Design review of a nanobody against Shewanella BamE

The target, outer membrane protein assembly factor BamE from Shewanella: MEGREQAARIGFWGKLQSIALTAVAVMLWFGQWNDTKEAVNSAYESFVAHWTNDIEYKQISHLHVGQTKAYVTSLFGTPHVSKRSSVDTDVYYFYYGHPKYQLTLAIKDERLSGYAIVGLQPDFQAAIPYLNRTLLSDNLASYFLGVDSYFSDANNLEYYAEAHDLGKSVMFYSLILGAVNYGSLGSQDVAVIAQLNAQLDRGVDDIGGALAASRKLEPNYFAVTELAPQVMIEALLTHFEYKTLLKSQ

The starting nanobody: QVQLVESGGGLVQAGGSLRLSCAVSGRTSLIYIVGWFRQAPGKEREFVAGIRWKDGKTYVADSAKGRFTISRDNAKNSVYLQMDSLKPEDTALYYCAAAVNGVIGDYSRPSNYLYWGQGTQVTVSS

Predicted starting complex, target first:
Amino acid sequence: MEGREQAARIGFWGKLQSIALTAVAVMLWFGQWNDTKEAVNSAYESFVAHWTNDIEYKQISHLHVGQTKAYVTSLFGTPHVSKRSSVDTDVYYFYYGHPKYQLTLAIKDERLSGYAIVGLQPDFQAAIPYLNRTLLSDNLASYFLGVDSYFSDANNLEYYAEAHDLGKSVMFYSLILGAVNYGSLGSQDVAVIAQLNAQLDRGVDDIGGALAASRKLEPNYFAVTELAPQVMIEALLTHFEYKTLLKSQ
Amino acid sequence: QVQLVESGGGLVQAGGSLRLSCAVSGRTSLIYIVGWFRQAPGKEREFVAGIRWKDGKTYVADSAKGRFTISRDNAKNSVYLQMDSLKPEDTALYYCAAAVNGVIGDYSRPSNYLYWGQGTQVTVSS
């Protein structure tokens, strides 16, 4: 009985693939080759985006610190929002909204000096640069044994983020990993972040337990930068800014 | 773009008092906390006291508790460290540092502070 249900599900997917191939053939029959080619590519990308995140992962994988502003804007287009950094006034932040992720670029002297991704869905497991790991695949503590710097808030945006120096082999870039709540964290994760911030606010001498609990969060956020990590943390939009400026896009 | 300039260091006898000043300038709305750190020769920087910018909440290290008081003059954008009952072990280079807005890290860790002054020497003679 279970085998028949599995075979029916497999047959269902095979029928969907056959329908898609038939539609392509019909368009080739009727069409100008260039227009049909563009229509087929668009339909394929829509279908893949419905069932996987591979198109998004590939687009993000093109980003590297040191690229020109012109190149990165050719990949993602005109930013939906731009802001000047208050921490380093030579830096401009470019923000891009997407249903599956939020992208931030830090531009200094016509150069991509940092970038950040917030995954917005529970299955958004983008590759973390310079690690052989992905977002949402394990606890933060499994990615790095210790933490040099960490940053957190629970008022304007619930987040926990930790910065790691990657050393000479990666040009002394900082990698920042964290959990950021653009509607993308569960209530237990938010409570862990709130508990850490409550203890920091009271000035508790030993926050080790609350910090360890925060490091059990699975990261939905990474940033890579040649700048001070605090520049990329400033780039995080508040809840209000994200909802008003990007989510309605 | 915050700048910090310390002043008020000097030589004082054990049991005496000094008041350190930190003039804070630039985009002060960025500041989350201003902290005082000290570094004796051959030792790592250690947290002494800090003051949260938005509400003036203070934090004092155990080694300075009851002897040092941190305060802020909002009109002058200055932070003060009043050091009383000074001991020879308080001899160090004292630094003022600022952590920026939206960052709540361990306020006792120097790596969580982005902007630093050049320091002012405090020497306590026995």

The site comprises the target's loop from Ser86 to Thr89, Asp148 and the strand that follows it, and helical patches around Asp201 and Gln230. At the start, the binder's N-terminus and CDR1 meet the loop, CDR2 meets Asp201 and Arg202, and CDR3 reaches the strand, the loop and Gln230. Numbering is sequential along each chain and follows no antibody scheme. All structures and binding effects here, however plausible, are computed rather than measured.

Against the starting nanobody, R27H/R109K is predicted to give a better binder. In CDR1, His27 still rests against the target's Ser86 but gives up the arginine's hydrogen bond. In CDR3, Arg109 hydrogen-bonds to the backbone of the target's Asp148, whereas Lys109 forms a salt bridge with its side chain. Elsewhere, binder Tyr115 gains packing on Val87 and binder Lys57 loses it on Arg202. The charge pair may explain the gain, though neither swap is tested alone. This design becomes the baseline, on which further swaps are made.

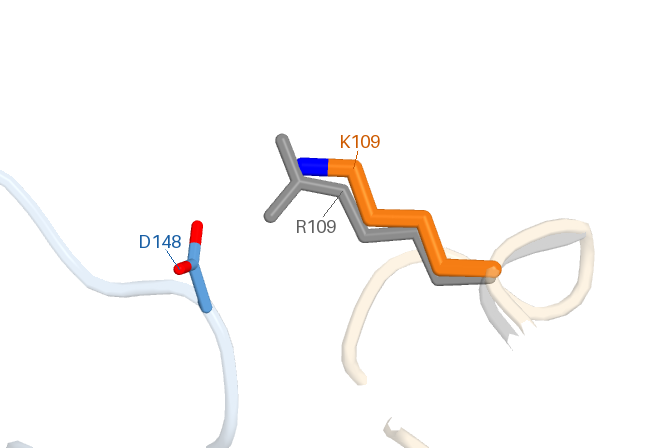
R109K beside the target's Asp148, with the old binder laid onto the new pose, the old side chain gray, the new one orange and the target blue. In every panel, a dashed line is a polar contact in that particular model; the text counts only contacts that most of the models share.

Following L114F, the complex shows improved predicted binding. Leu114 in CDR3 lies against the target's Gln230, while Phe114 reaches Val87, Ala228 and Val231. The larger ring probably suits this nonpolar patch because it spans the gap between loop and helix. Binder His27 loses its packing on Ser86, apparently at little cost. Phe114 joins the baseline.

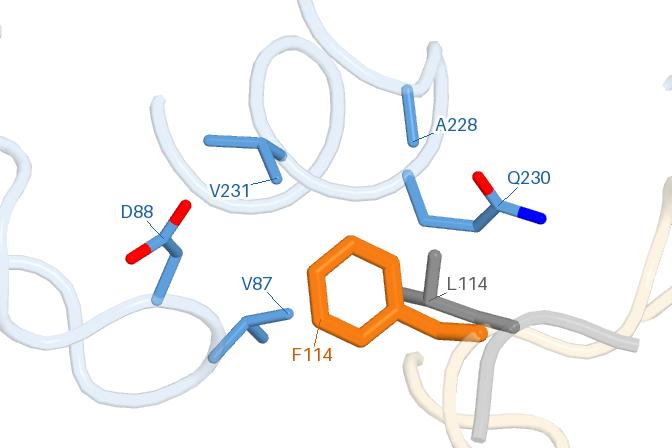
L114F among the target's Val87, Asp88, Ala228, Gln230 and Val231.

For N101T/F114K, the predicted direction of binding is sharply downward. In the baseline, CDR3's Asn101 touches the target's Glu234 and Phe114 covers the nonpolar patch. The variant cannot be placed reliably, so its contacts are unknown. A lysine charge among valines and alanine is a likely penalty, although the branched threonine may also contribute. The baseline stands.

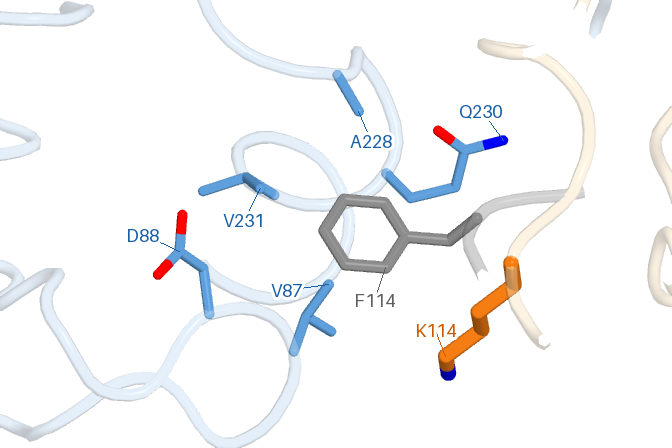
F114K with the target's Val87, Asp88, Ala228, Gln230 and Val231.

Against the baseline, S111G/Y115R is predicted to leave a far poorer binder. Before these CDR3 swaps, Ser111 hydrogen-bonds to the target's Ser149 and, through its backbone, to Gln230. Tyr115 lies against the target's Val87 and bonds to its backbone. No dependable pose emerges afterward. Glycine may loosen the binder's loop, and arginine may be a poor substitute for a ring beside valine. Neither is kept.

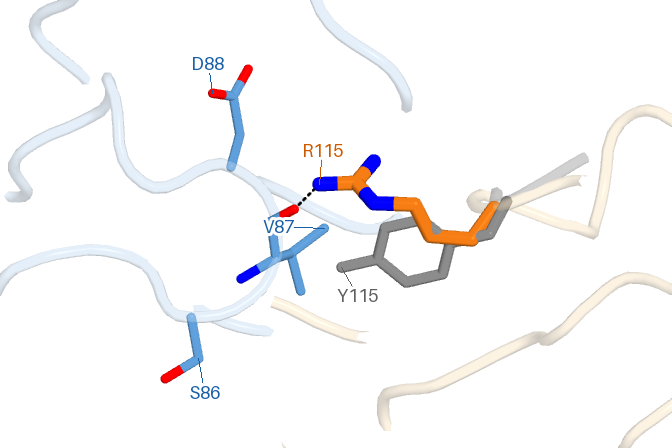
Y115R beside the target's Ser86, Val87 and Asp88.

After K57I/S111I, the modelled complex binds better. In CDR2, Lys57 rests on the target's Gly203, while Ile57 only grazes Asp201 through Gly203. Ile111 loses the serine's hydrogen bond to the target's Ser149 but keeps the backbone bond to Gln230, so the hydroxyl appears dispensable. These contacts do not explain the gain. Both swaps carry forward.

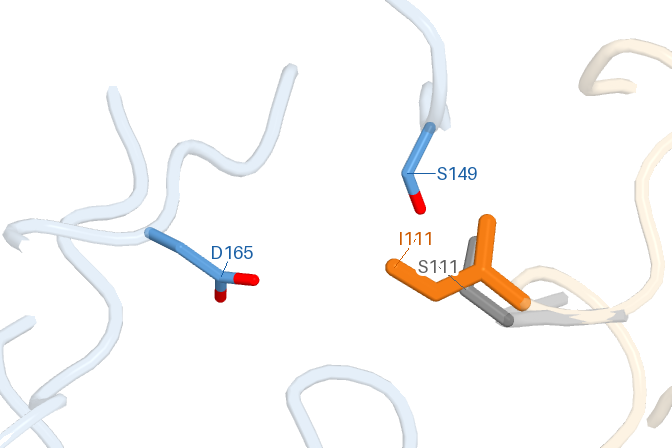
S111I with the target's Ser149 and Asp165.

With L30I/F114D, predicted binding falls steeply. The baseline's Leu30, in CDR1, sits against the target's Ser86 and Val87, and its Phe114 contacts Val87, Ala228, Gln230 and Val231. The variant's placement is uncertain. Aspartate removes the ring and offers a carboxylate to a largely nonpolar surface, which seems more disruptive than exchanging leucine for its isomer, though the effects are not separated. The baseline is unchanged.

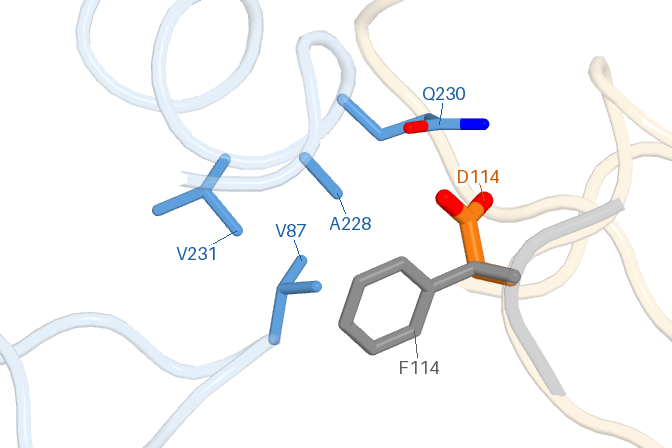
F114D, with the variant laid onto the earlier design's pose, near the target's Val87, Ala228, Gln230 and Val231.

Compared with the baseline, N112K/Y113F is expected to make a much weaker binder. Asn112 in CDR3 fits against the target's Ser149 and hydrogen-bonds both to it and to the backbone of Asp148, whereas binder Tyr113 only brushes Gln230. There is no trustworthy pose for the new pair. Losing the short amide is the likelier cause, since lysine is longer and its side chain cannot accept a hydrogen bond. Both swaps are dropped.

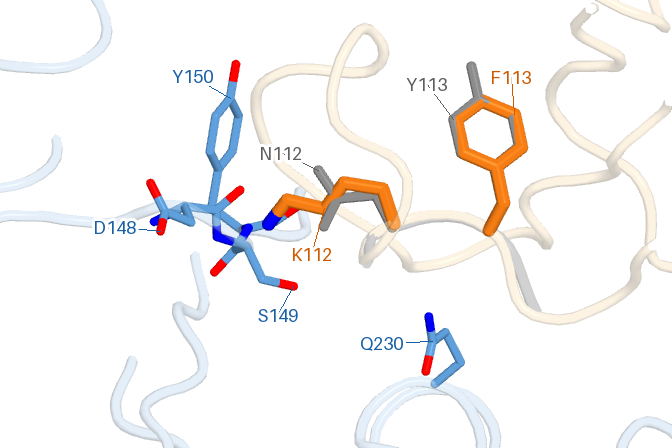
N112K/Y113F, with the variant laid onto the earlier design's pose, beside the target's Asp148, Ser149, Tyr150 and Gln230.

Following V100I/I104M, the complex shows impaired predicted binding. In CDR3, Ile100 touches the target's Val87 and Gln230 just as valine does. Met104 keeps the isoleucine's backbone hydrogen bond to the target's Tyr150 and its contact with Leu200, and adds packing and a backbone-to-backbone bond with Tyr150. The contacts do not account for the decline, though crowding at 100 or the cost of ordering a flexible methionine might. The baseline stays.

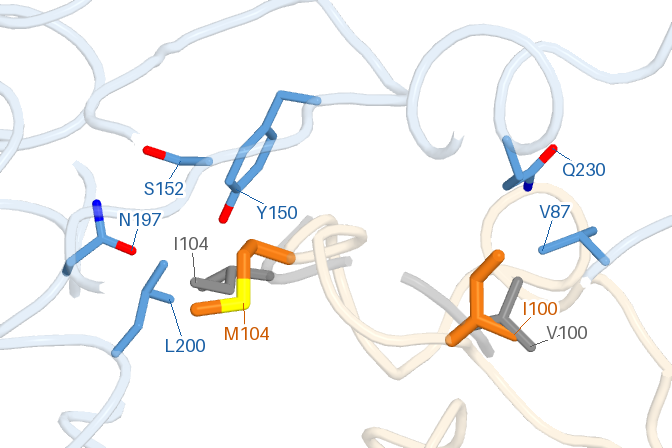
V100I/I104M among the target's Val87, Tyr150, Ser152, Leu200 and Gln230.

For V100A/D106R, computed binding moves far downward. Ala100 still meets the target's Val87 but no longer reaches Gln230. Further along CDR3, Asp106 skims the target's Asp148 and Tyr150, while Arg106 lies against both and hydrogen-bonds to the backbone of Val147. Binder Ile57, Lys109 and Asn112 also gain contacts, with Gly203, Asp148 and Gln230 respectively. The lost valine packing may outweigh these additions, or aspartate may help shape CDR3. Neither swap is retained.

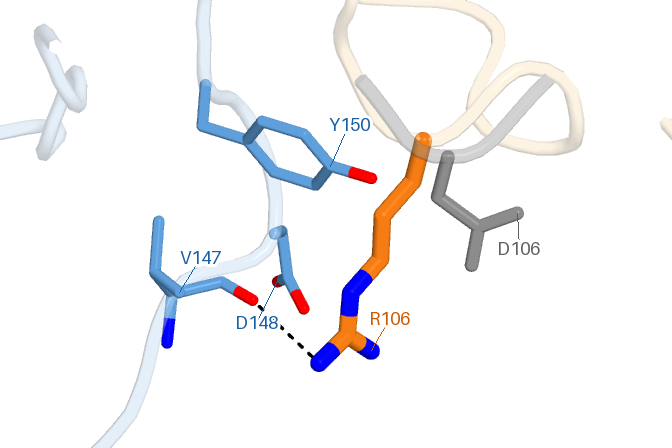
D106R beside the target's Val147, Asp148 and Tyr150.

Against the baseline, K109R/N112Y is predicted to give a far poorer binder. Lys109 by now has only a marginal contact with the target's Asp148, and arginine restores the hydrogen bond to that backbone. Tyr112 trades the asparagine's bonds for packing along the target's Ser149, Tyr150 and Phe151 and a bond to the Tyr150 backbone. Binder Ile111 gains contact with Ser149, but binder Gly105 loses its backbone pairing with Tyr150. The bulky ring may therefore be pushing CDR3 off the strand. The design is set aside.

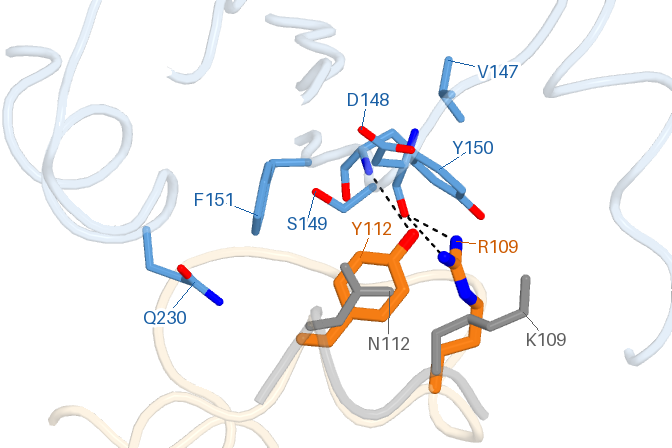
K109R/N112Y along the target's Val147 to Phe151, with Gln230.

After F114Q/Y115F, the modelled complex binds much more weakly. Glutamine puts a polar amide where Phe114 covers the nonpolar patch, and Phe115 lacks the hydroxyl with which tyrosine bonds to the backbone of the target's Val87. Either loss could loosen this end of CDR3, but the pose is too uncertain to show new contacts. The baseline keeps its original rings.

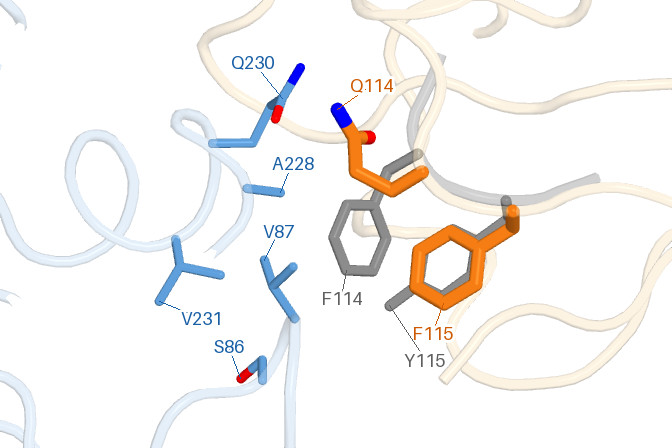
F114Q/Y115F with the target's Ser86, Val87, Ala228, Gln230 and Val231.

With I104L/N112R, the predicted direction is strongly downward. In the baseline, Ile104 engages the target's Tyr150 and Leu200, and Asn112 bonds to Asp148 and Ser149. The variant finds no convincing placement. Arginine, like lysine and tyrosine, may be too large for position 112, although leucine's different branching at 104 could matter as well. Both swaps are discarded.

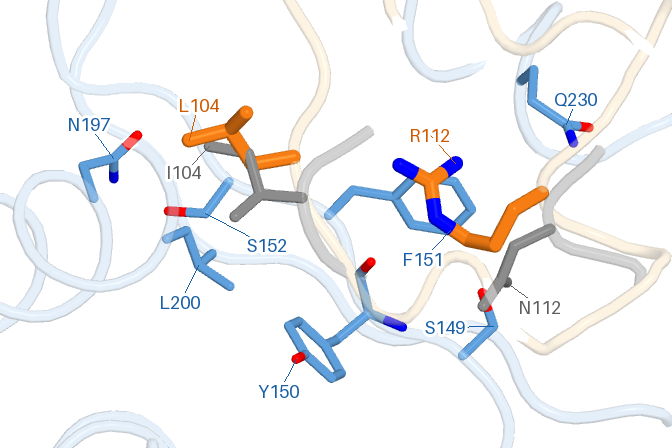
I104L/N112R near the target's Ser149 to Ser152, Leu200 and Gln230.

Relative to the baseline, I33T/Y107L is predicted to make a far better binder. Neither position 33 in CDR1 nor 107 in CDR3 holds a consistent target contact, before or after. The changes appear elsewhere: binder Gly102 gains a backbone pairing with the target's Ser152, and binder Ile104 gains packing on Phe151 and Leu196, while binder Arg52 stops packing against Asp201. The smaller side chains may let CDR3 settle more closely along the strand, an indirect effect that cannot be assigned to either swap alone. Both enter the baseline.

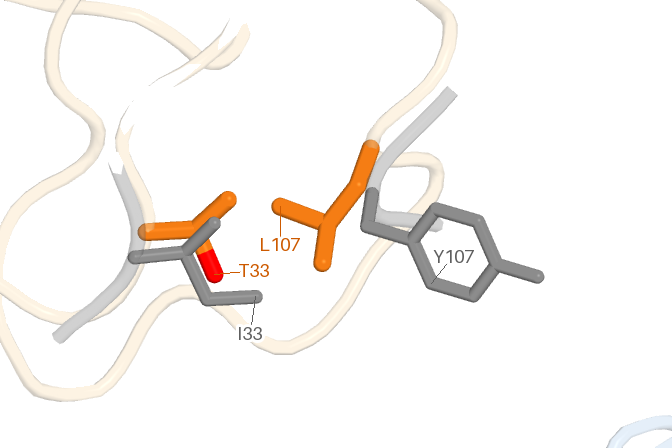
I33T/Y107L, with no target residue close enough to be drawn.

Following R52S/Y115F, the complex shows greatly impaired predicted binding. Arg52 in CDR2 hydrogen-bonds to the backbone of the target's Leu200 and Asp201, whereas the short Ser52 makes no lasting contact. Phe115 still lies against the target's Val87 but loses the hydrogen bond. Both swaps remove donors to the target's backbone, which plausibly explains the drop without showing which matters more. Neither is adopted.

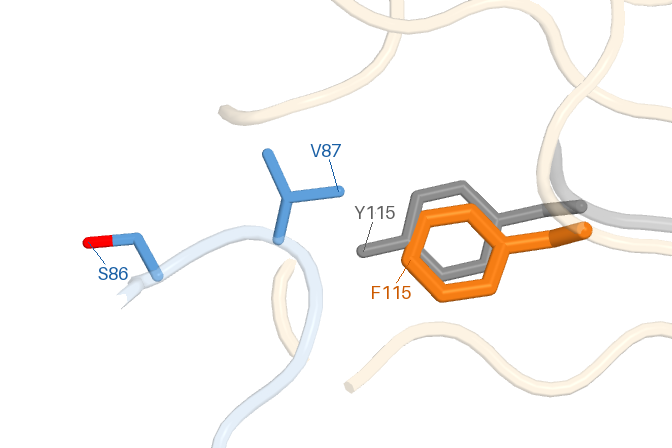
Y115F beside the target's Ser86 and Val87.

The best design overall carries R27H/I33T/K57I/Y107L/R109K/S111I/L114F. It is predicted to bind far better than the start, and its interface is modelled with confidence.

Its sequence: QVQLVESGGGLVQAGGSLRLSCAVSGHTSLIYTVGWFRQAPGKEREFVAGIRWKDGITYVADSAKGRFTISRDNAKNSVYLQMDSLKPEDTALYYCAAAVNGVIGDLSKPINYFYWGQGTQVTVSS

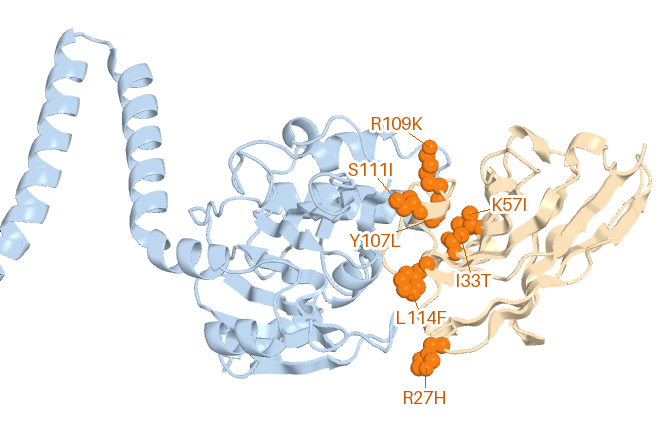
The whole final complex, with the target pale blue, the binder pale orange and the side chains that differ from the start as orange spheres.

The predictions favor a binder that lays its CDR3 backbone along the target from Asp148 to Ser152, pairing through Gly102, Ile104, Gly105 and Asp106. Branched nonpolar side chains accompany this pairing: binder Val100 on Val87 and Gln230, Val103 on Phe151 and Gln230, and Ile104 between the strand and the helical Leu196 and Leu200. Binder position 112 appears to need a short amide for Asp148 and Ser149. The clearest preference, and the only one isolated by a single swap, is for phenylalanine over leucine at 114, against the target's Val87, Ala228 and Val231.

Around that core, the favored design keeps Tyr115 and Arg52 as donors to the target's backbone, Gln1 and Leu30 on the Ser86 loop, and Lys54 in a salt bridge with Asp201. It also has the smaller Thr33 and Leu107 away from direct contact. On the evidence of paired swaps, the predictions argue against charged or polar residues at 114, larger residues at 112, resizing Val100, and replacing Ile104, Tyr115 or Arg52. Added contacts alone are a poor guide: even though binder Asp106 sits near the like-charged Asp148, the design with arginine there is predicted to bind far worse.